# Editing an antibody Fv against acyl carrier protein

This site on the acyl carrier protein of Aliivibrio fischeri posed a mixed chemical problem: exposed leucines and phenylalanines lay among aspartates and glutamates. A binder had to cover the nonpolar surface while accommodating the negative charges beside it.

Target: MLNIDVVIDAMDAAGISLDSDVTLKENQDIIFEDLGLDSLDLFNLFLELENLTDRAVPDEEVDNFKTISDILTKY

Starting antibody Fv: VH: QVQLVQSGAEVKKPGASVKVSCKASGYTFTDSPIHWVRQAPGQGLEWMGWIKPKKDETNYAQKFQGRVTMTRDTSISTAYMELSRLRSDDTAVYYCARNNGESIFSSAYALLYWGQGTLVTVSS VL: DIQMTQSPSSLSASVGDRVTITCRASQSINSYLNWYQQKPGKAPKLLIYAASSLESGVPSRFSGSGSGTDFTLTISSLQPEDFATYYCQQFRQLPLTFGQGTKVEIK

In silico complex, binder last:
Amino acid sequence: MLNIDVVIDAMDAAGISLDSDVTLKENQDIIFEDLGLDSLDLFNLFLELENLTDRAVPDEEVDNFKTISDILTKY
Amino acid sequence: QVQLVQSGAEVKKPGASVKVSCKASGYTFTDSPIHWVRQAPGQGLEWMGWIKPKKDETNYAQKFQGRVTMTRDTSISTAYMELSRLRSDDTAVYYCARNNGESIFSSAYALLYWGQGTLVTVSS
Amino acid sequence: DIQMTQSPSSLSASVGDRVTITCRASQSINSYLNWYQQKPGKAPKLLIYAASSLESGVPSRFSGSGSGTDFTLTISSLQPEDFATYYCQQFRQLPLTFGQGTKVEIK
Repeated sequence: MLNIDVVIDAMDAAGISLDSDVTLKENQDIIFEDLGLDSLDLFNLFLELENLTDRAVPDEEVDNFKTISDILTKY
Repeated sequence: QVQLVQSGAEVKKPGASVKVSCKASGYTFTDSPIHWVRQAPGQGLEWMGWIKPKKDETNYAQKFQGRVTMTRDTSISTAYMELSRLRSDDTAVYYCARNNGESIFSSAYALLYWGQGTLVTVSS
Repeated sequence: DIQMTQSPSSLSASVGDRVTITCRASQSINSYLNWYQQKPGKAPKLLIYAASSLESGVPSRFSGSGSGTDFTLTISSLQPEDFATYYCQQFRQLPLTFGQGTKVEIK
């Protein structure tokens, strides 16, 4: 089961650099686009999550995961 | 109607640098990475890296680290690839390319749109 | 780096033939593989993404299959416009790497 610290570590491993590190725990409902992630960032993030969980996200399910909260509750 | 139009062919001597441009149109330039891929005559394709135009972020293949610089000018929707300390085995056609740019997850690194290519010849 | 090895390096075929090209990864890439077609003097054209998904506008005679390390591009009935060089490309990790290409020529 993923928790917020694991997801933050996965974002870092995916090479996703955000301007504010402390705000992620407080902003789990902000959509990734508004955090500045593009489609490449998202693919790299989900690749890291696949490495951790052995679960790939099919294309038809990608829209279920627009926020960190979506990952924590639906992954 | 996404288009990537590249600068013209170049002839360079060993030790020089070359800067290839790639002008994008038909989409919001800052929304998608631009990849650079080269192909030596009669050879296969070799990925060099990408640039994300929005924040000027880059990722270079280790083979080119230290010799390649990818930049962009968002005011004219143009990406640039500069390769320095040229040697004869850098002779190639250099392509810029872009994925489809949308939220199709499994196509993130599928290069759908390509420039026409720029031949760079390095000879003494 | 993940190395991609294509087989064969070249082949000769006639219009109407079934053509099969294989691509092998040096380690598992799951289904993170794309196929491209390239004609002389032209940029590559995306045919298949994610091993088996047909790109919009690509004829249905092209299909892809495989996962893990072994992948296949199949042209069910070769047409005159299909004489080209074909490349696989993995995107499991950076750097992106391509196979060396398979040239399909007129017999």

Structures and outcomes alike were computed rather than measured, with each binding verdict drawn from a modelled interface. Numbering is sequential along each chain, and binder residues are marked VH or VL.

At the start, VH Phe105, VH Ala108, VH Tyr109, VL Tyr32 and VL Phe91 surrounded target Phe43. VH Lys52 paired with target Asp38 and Asp41, while VL Asn30 and VL Tyr32 hydrogen-bonded to target Glu50.

## VH Ile104Leu

This edit was predicted to boost binding. In CDR-H3, isoleucine had only grazed target Asp59, whereas leucine packed against it, perhaps because branching farther from the backbone fitted better. A salt bridge also appeared between VH Lys55 and target Asp19. The variant became the best design so far.

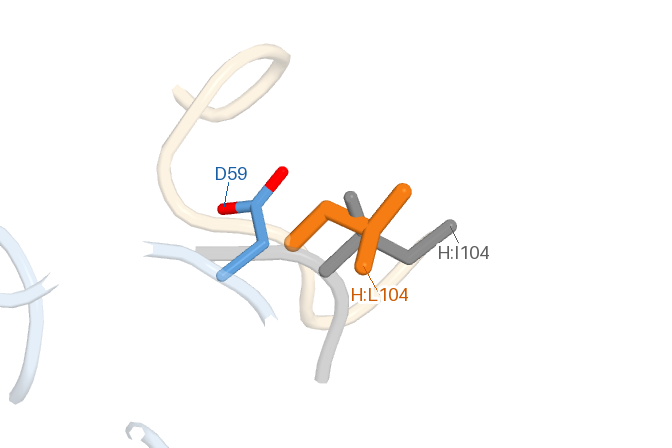
VH Ile104Leu beside target Asp59, with the old side chain gray, the new one orange and target residues blue. These views use one predicted model apiece and draw its polar contacts as dashes; the text counts only contacts that most of the models share.

## VH Lys52Arg, Leu104Ile and Phe105Leu

Together these edits were predicted to diminish binding, and none was kept. Arginine in CDR-H2 preserved both salt bridges, and isoleucine still met target Asp59. Leucine at VH 105 retained target Phe43, Phe46 and Val62 but lost Leu42 and Val57, suggesting that it filled this hydrophobic patch less fully. VH Lys55 also switched from target Asp19 to Asp41, and VH Tyr109 lost its hydrogen bond to target Asn44.

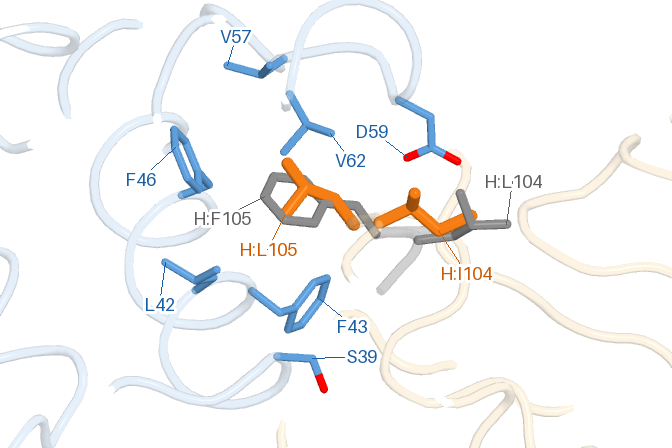
VH Phe105Leu and Leu104Ile with target Leu42, Phe43, Phe46, Val57, Asp59 and Val62.

## VH Ser106Arg, VH Tyr109Met and VL Asn30Arg

Predicted binding diminished sharply, and the variant was dropped. The original residues had hydrogen-bonded to target Asp59, Asn44 and Glu50, respectively. Arginines might seem suited to this acidic surface, but no reliable pose emerged to show new contacts or single out an edit.

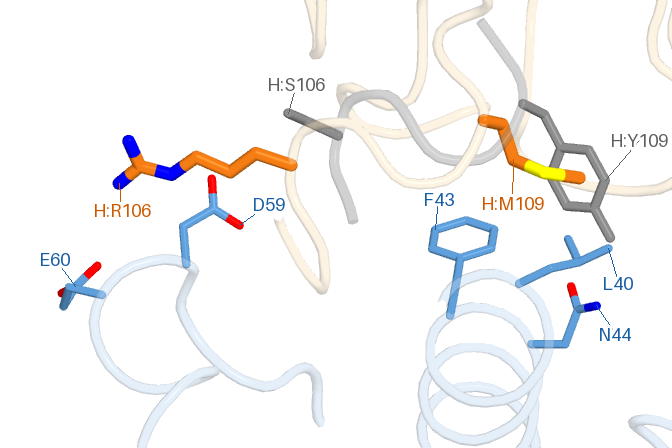
VH Tyr109Met and Ser106Arg near target Leu40, Phe43, Asn44 and Asp59.

## VH Glu57His, VL Tyr32Ile and VL Arg92Phe

This rejected combination was predicted to diminish binding greatly. Histidine removed a negative charge near target Asp41, but the VL edits removed the groups that had hydrogen-bonded to target Glu50 and Asn51. Those losses may have outweighed any relief, although the binder's placement was too uncertain to tell.

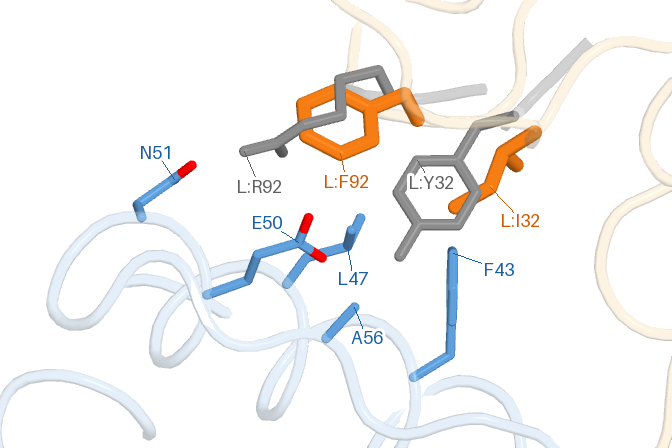
VL Tyr32Ile and Arg92Phe, overlaid on the earlier pose, with target Phe43, Leu47, Glu50 and Asn51.

## VH Pro33Ile, VL Asn30Tyr and VL Phe91Trp

These edits were predicted to diminish binding severely and were set aside. The original residues had contacted target Leu40, Glu50 and Phe43, respectively. Each replacement was larger, so crowding was plausible, but the model offered no dependable arrangement to confirm it.

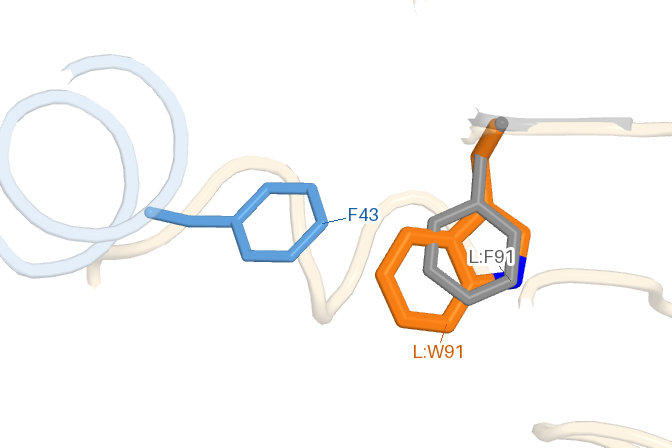
VL Phe91Trp, overlaid on the earlier pose, beside target Phe43.

## VH Pro33Glu, VH Ser103Gly and VL Ser31Asn

This set was predicted to boost binding. Glutamate in CDR-H1 rested against target Leu40 as proline had, glycine only brushed target Ser39 as serine had, and VL 31 still made no steady contact. VL Tyr32 lost its contact with target Phe43. The contacts did not explain the gain, but all three edits entered the best design so far.

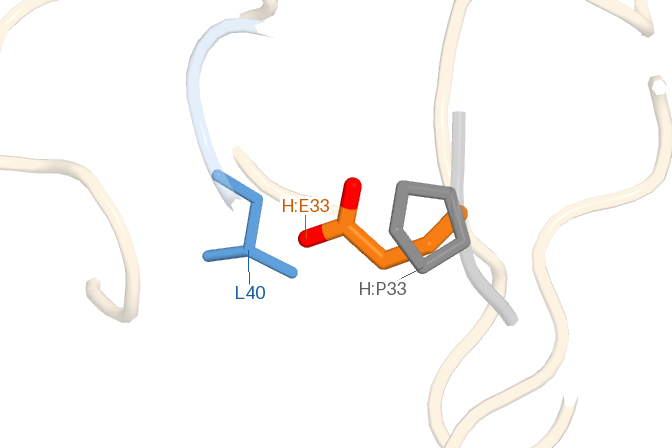
VH Pro33Glu beside target Leu40.

## VH Gly103Ser, Phe105Lys and Tyr109Phe

A large drop in binding was predicted, with no trustworthy pose, and the edits were discarded. Serine had been accommodated at VH 103 earlier, so the others were likelier causes. Lysine replaced a ring that had lain among target Leu42, Phe43, Phe46 and Val62 with a charged chain, while phenylalanine lacked the hydroxyl for bonding to target Asn44.

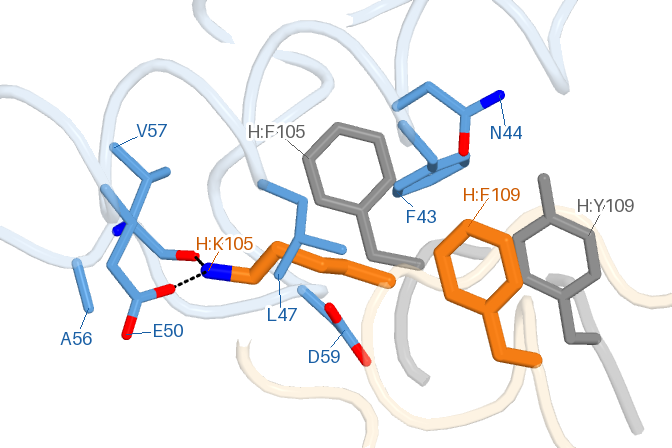
VH Phe105Lys and Tyr109Phe with target Phe43, Asn44, Val57 and Asp59.

## VH Glu57Asn, Ala108Ser and Leu111Phe

The three edits were predicted to boost binding and were carried into the best design so far. Glutamate in CDR-H2 had sat near the like charge of target Asp41, whereas neutral asparagine lightly touched target Gly15 and Ser17. Serine kept alanine's contact with target Phe43, and VH 111 remained without a steady partner. Reduced repulsion was a reasonable explanation, though no variant isolated it.

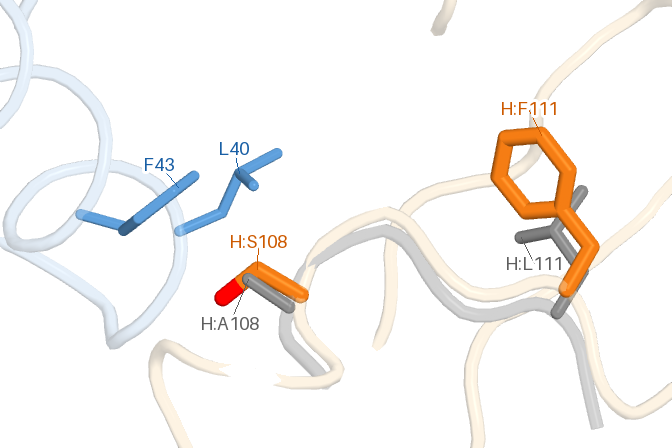
VH Ala108Ser and Leu111Phe with target Leu40 and Phe43.

## VL Tyr32Gly

On its own, this edit was predicted to diminish binding greatly, so tyrosine stayed. The CDR-L1 side chain had covered target Leu47 and Glu50 and hydrogen-bonded to the latter. Glycine could do neither job, which probably explained why the complex could no longer be modelled with confidence.

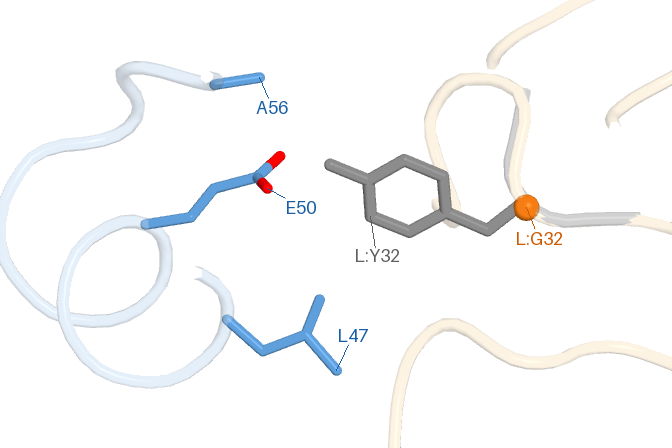
VL Tyr32Gly, overlaid on the earlier pose, with target Leu47, Glu50 and Ala56.

## VL Phe91Lys

Lysine here in CDR-L3 was predicted to diminish binding sharply and was not adopted. It still reached target Phe43, but a charged chain was presumably a poor substitute for an aromatic partner. The surroundings shifted too: VH Leu104 left target Asp59 for Ser39, Leu42 and Phe43, and VH Phe105 lost target Leu42.

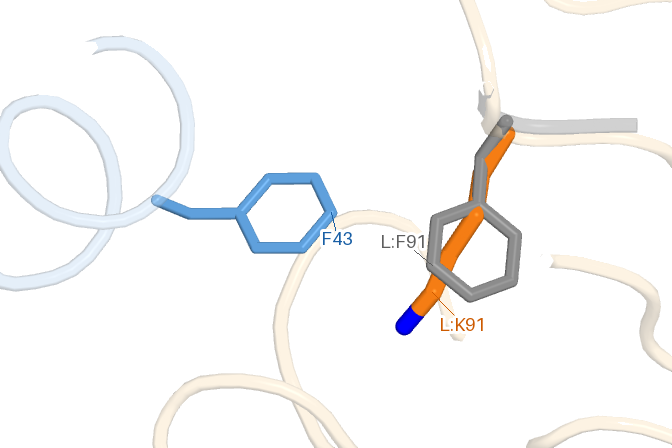
VL Phe91Lys beside target Phe43.

## VH Phe105Leu, VH Ser108Trp and VL Phe91Tyr

The variant was predicted to diminish binding substantially and went no further. All three original residues had touched target Phe43. Tryptophan may have overfilled a space that accepted alanine and serine, but without a credible pose its effect could not be separated from the smaller leucine or the added hydroxyl.

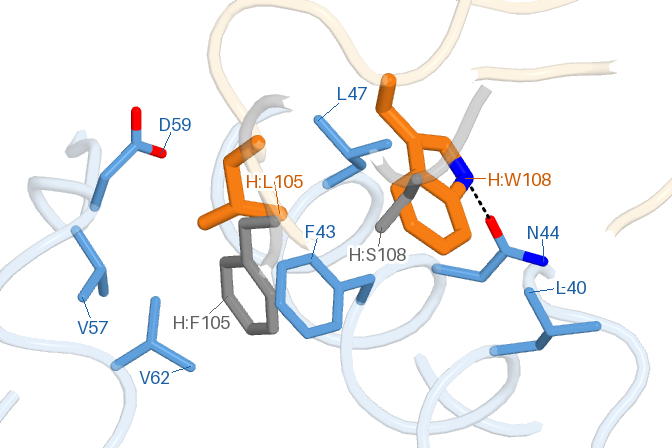
VH Phe105Leu and Ser108Trp with target Leu40, Phe43, Val57 and Val62.

## VH Tyr109Ile

Binding was predicted to diminish steeply with this single edit, which was rejected. Tyrosine had spanned target Leu40 and Phe43 and hydrogen-bonded to Asn44. Isoleucine gave no settled pose, suggesting that hydrophobicity alone could not replace the ring's reach and polar tip.

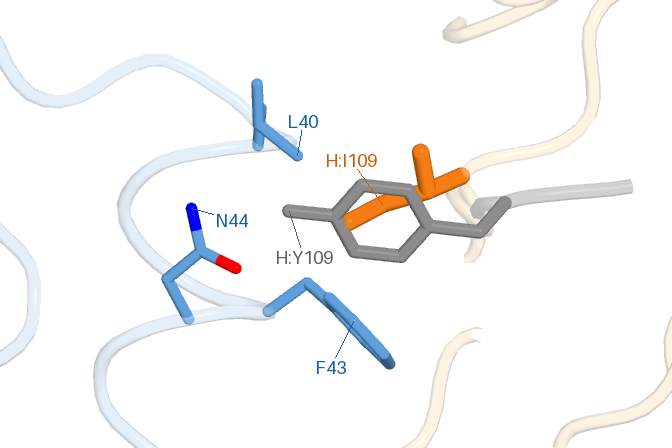
VH Tyr109Ile with target Leu40, Phe43 and Asn44.

## VH Glu33Trp, Gly103Thr and Ser106Arg

These edits were predicted to diminish binding greatly and were not retained. Tryptophan kept target Leu40, added Asp41 and Asn44, and hydrogen-bonded to Asp38. Arginine traded serine's hydrogen bonds to target Asp59 for a salt bridge, while threonine made no steady contact. VH Trp50 and Lys52 both lost target Leu40, so the new contacts may have come at the expense of better ones.

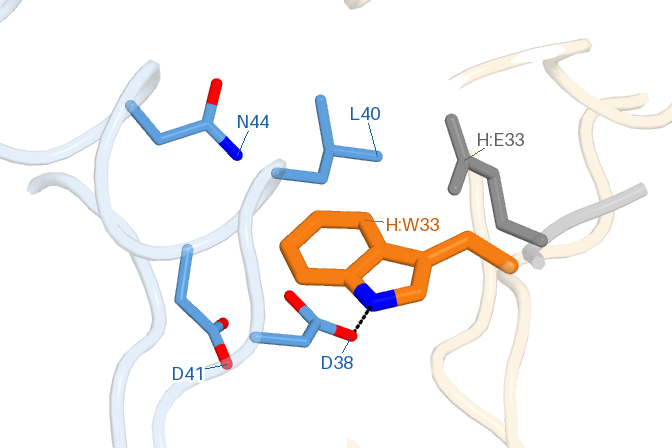
VH Glu33Trp with target Asp38, Leu40, Asp41 and Asn44.

## VH Phe105Ile, Ser106Glu and Ser108Leu

This trio was also predicted to diminish binding heavily and was dropped. Isoleucine held only target Phe43 of the ring's former partners. Glutamate lost serine's bonds to target Asp59, a like charge that probably repelled it. Leucine added target Ser39 and Leu40, apparently without compensating, and VL Asn30 lost its bond to target Glu50.

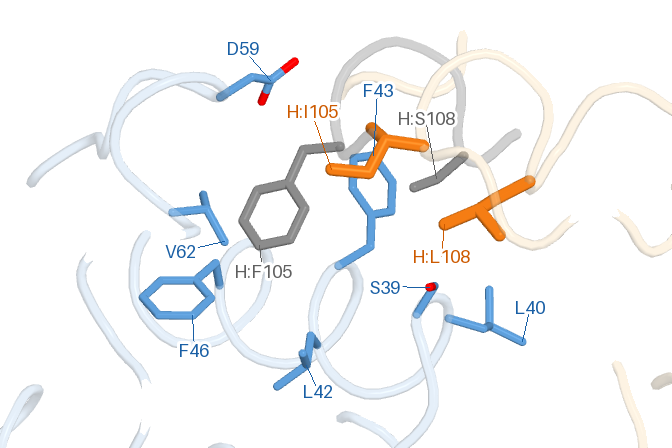
VH Phe105Ile and Ser108Leu with target Ser39, Leu40, Leu42, Phe43, Phe46 and Val62.

## VH Lys52Met, VH Ser108Phe and VL Phe91Met

Predicted binding diminished by a wide margin, leaving the best design so far unchanged. Uncharged methionine could not reproduce lysine's salt bridges to target Asp38 and Asp41, and the other edits reshaped the surface facing target Phe43. The pose was unreliable, so their individual effects remained unknown.

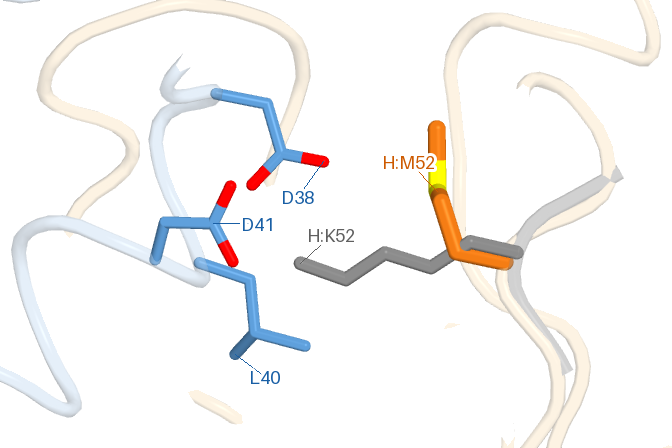
VH Lys52Met, overlaid on the earlier pose, with target Asp38, Leu40 and Asp41.

## VH Phe105Tyr

One added hydroxyl was predicted to diminish binding greatly, so phenylalanine remained. Tyrosine kept most contacts, including the backbone hydrogen bond, but lost target Leu42 and now leaned on target Asp59, which VH Leu104 no longer packed against. The nonpolar patch probably accommodated the hydroxyl poorly, displacing the ring.

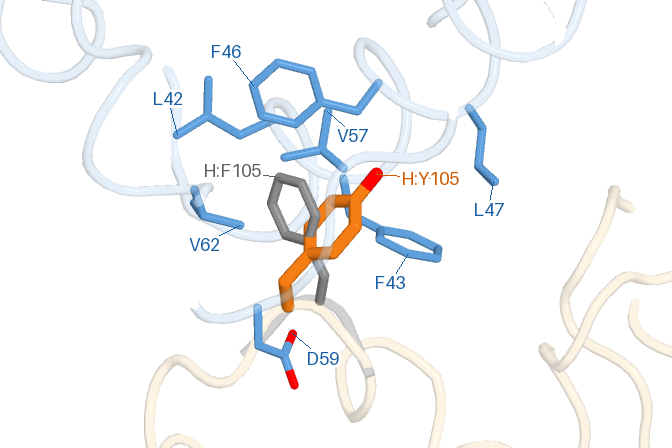
VH Phe105Tyr with target Leu42, Phe43, Phe46, Val57, Asp59 and Val62.

## VL Arg92Gly

Removing this CDR-L3 side chain was predicted to diminish binding sharply, and the edit was not kept. Arginine had formed a salt bridge with target Glu50 and a hydrogen bond with Asn51, whereas glycine merely skimmed Leu47. VL Tyr32 regained target Phe43, but that apparently could not offset the lost polar contacts.

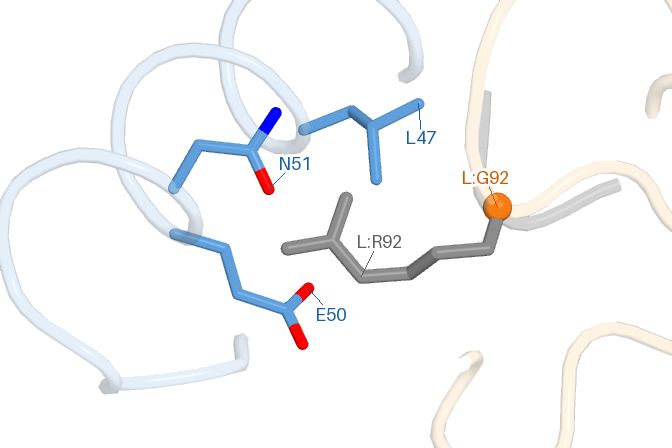
VL Arg92Gly with target Leu47, Glu50 and Asn51.

## VH Ser106Gly, VH Tyr109Lys and VL Phe91Ser

Together these were predicted to diminish binding severely and were discarded. They removed a hydroxyl that had bonded to target Asp59 and two rings that had flanked target Phe43. No convincing pose resulted, consistent with the earlier single edits at VH 109 and VL 91.

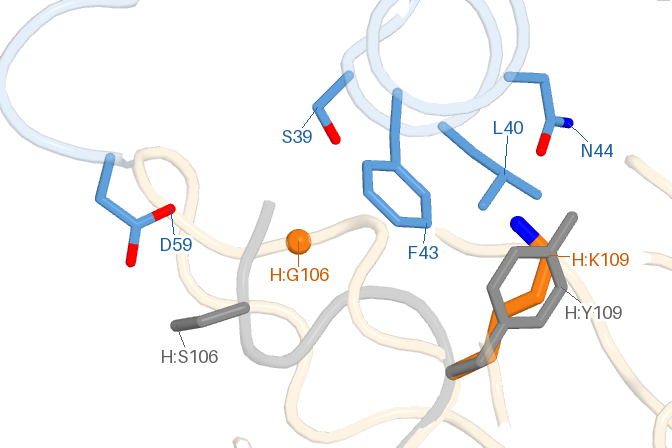
VH Tyr109Lys and Ser106Gly, overlaid on the earlier pose, with target Leu40, Phe43, Asn44 and Asp59.

## What the target wanted from a binder

The best design overall carried VH Pro33Glu, Glu57Asn, Ser103Gly, Ile104Leu, Ala108Ser and Leu111Phe, plus VL Ser31Asn. It had a confidently modelled interface and was predicted to bind far better than the start.

Final design: VH: QVQLVQSGAEVKKPGASVKVSCKASGYTFTDSEIHWVRQAPGQGLEWMGWIKPKKDNTNYAQKFQGRVTMTRDTSISTAYMELSRLRSDDTAVYYCARNNGEGLFSSSYAFLYWGQGTLVTVSS VL: DIQMTQSPSSLSASVGDRVTITCRASQSINNYLNWYQQKPGKAPKLLIYAASSLESGVPSRFSGSGSGTDFTLTISSLQPEDFATYYCQQFRQLPLTFGQGTKVEIK

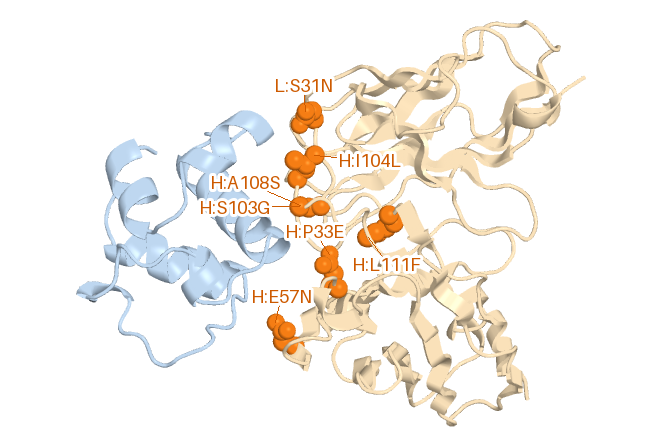
The final complex, with the target pale blue, the binder pale orange and side chains that differ from the start shown as orange spheres.

The predictions favored an aromatic core around target Phe43: phenylalanine at VH 105 reaching toward target Leu42, Phe46, Val57 and Val62, phenylalanine at VL 91, and tyrosine at VH 109 bonding to target Asn44. At target Glu50 they favored VL Tyr32 and VL Arg92. Single edits supported each of these choices, as well as leucine over isoleucine at VH 104.

Evidence from combined edits was less direct. It favored a positive charge at VH 52 for target Asp38 and Asp41, serine at VH 106 for target Asp59, a small residue at VH 108 and a neutral one at VH 57.

The predictions argued against placing a charge or an extra hydroxyl on the core phenylalanine positions, stripping the side chains that met target Glu50, and adding bulk merely to gain contacts. The favorable edits all left the aromatic core and its main polar partners in place and adjusted the residues around them.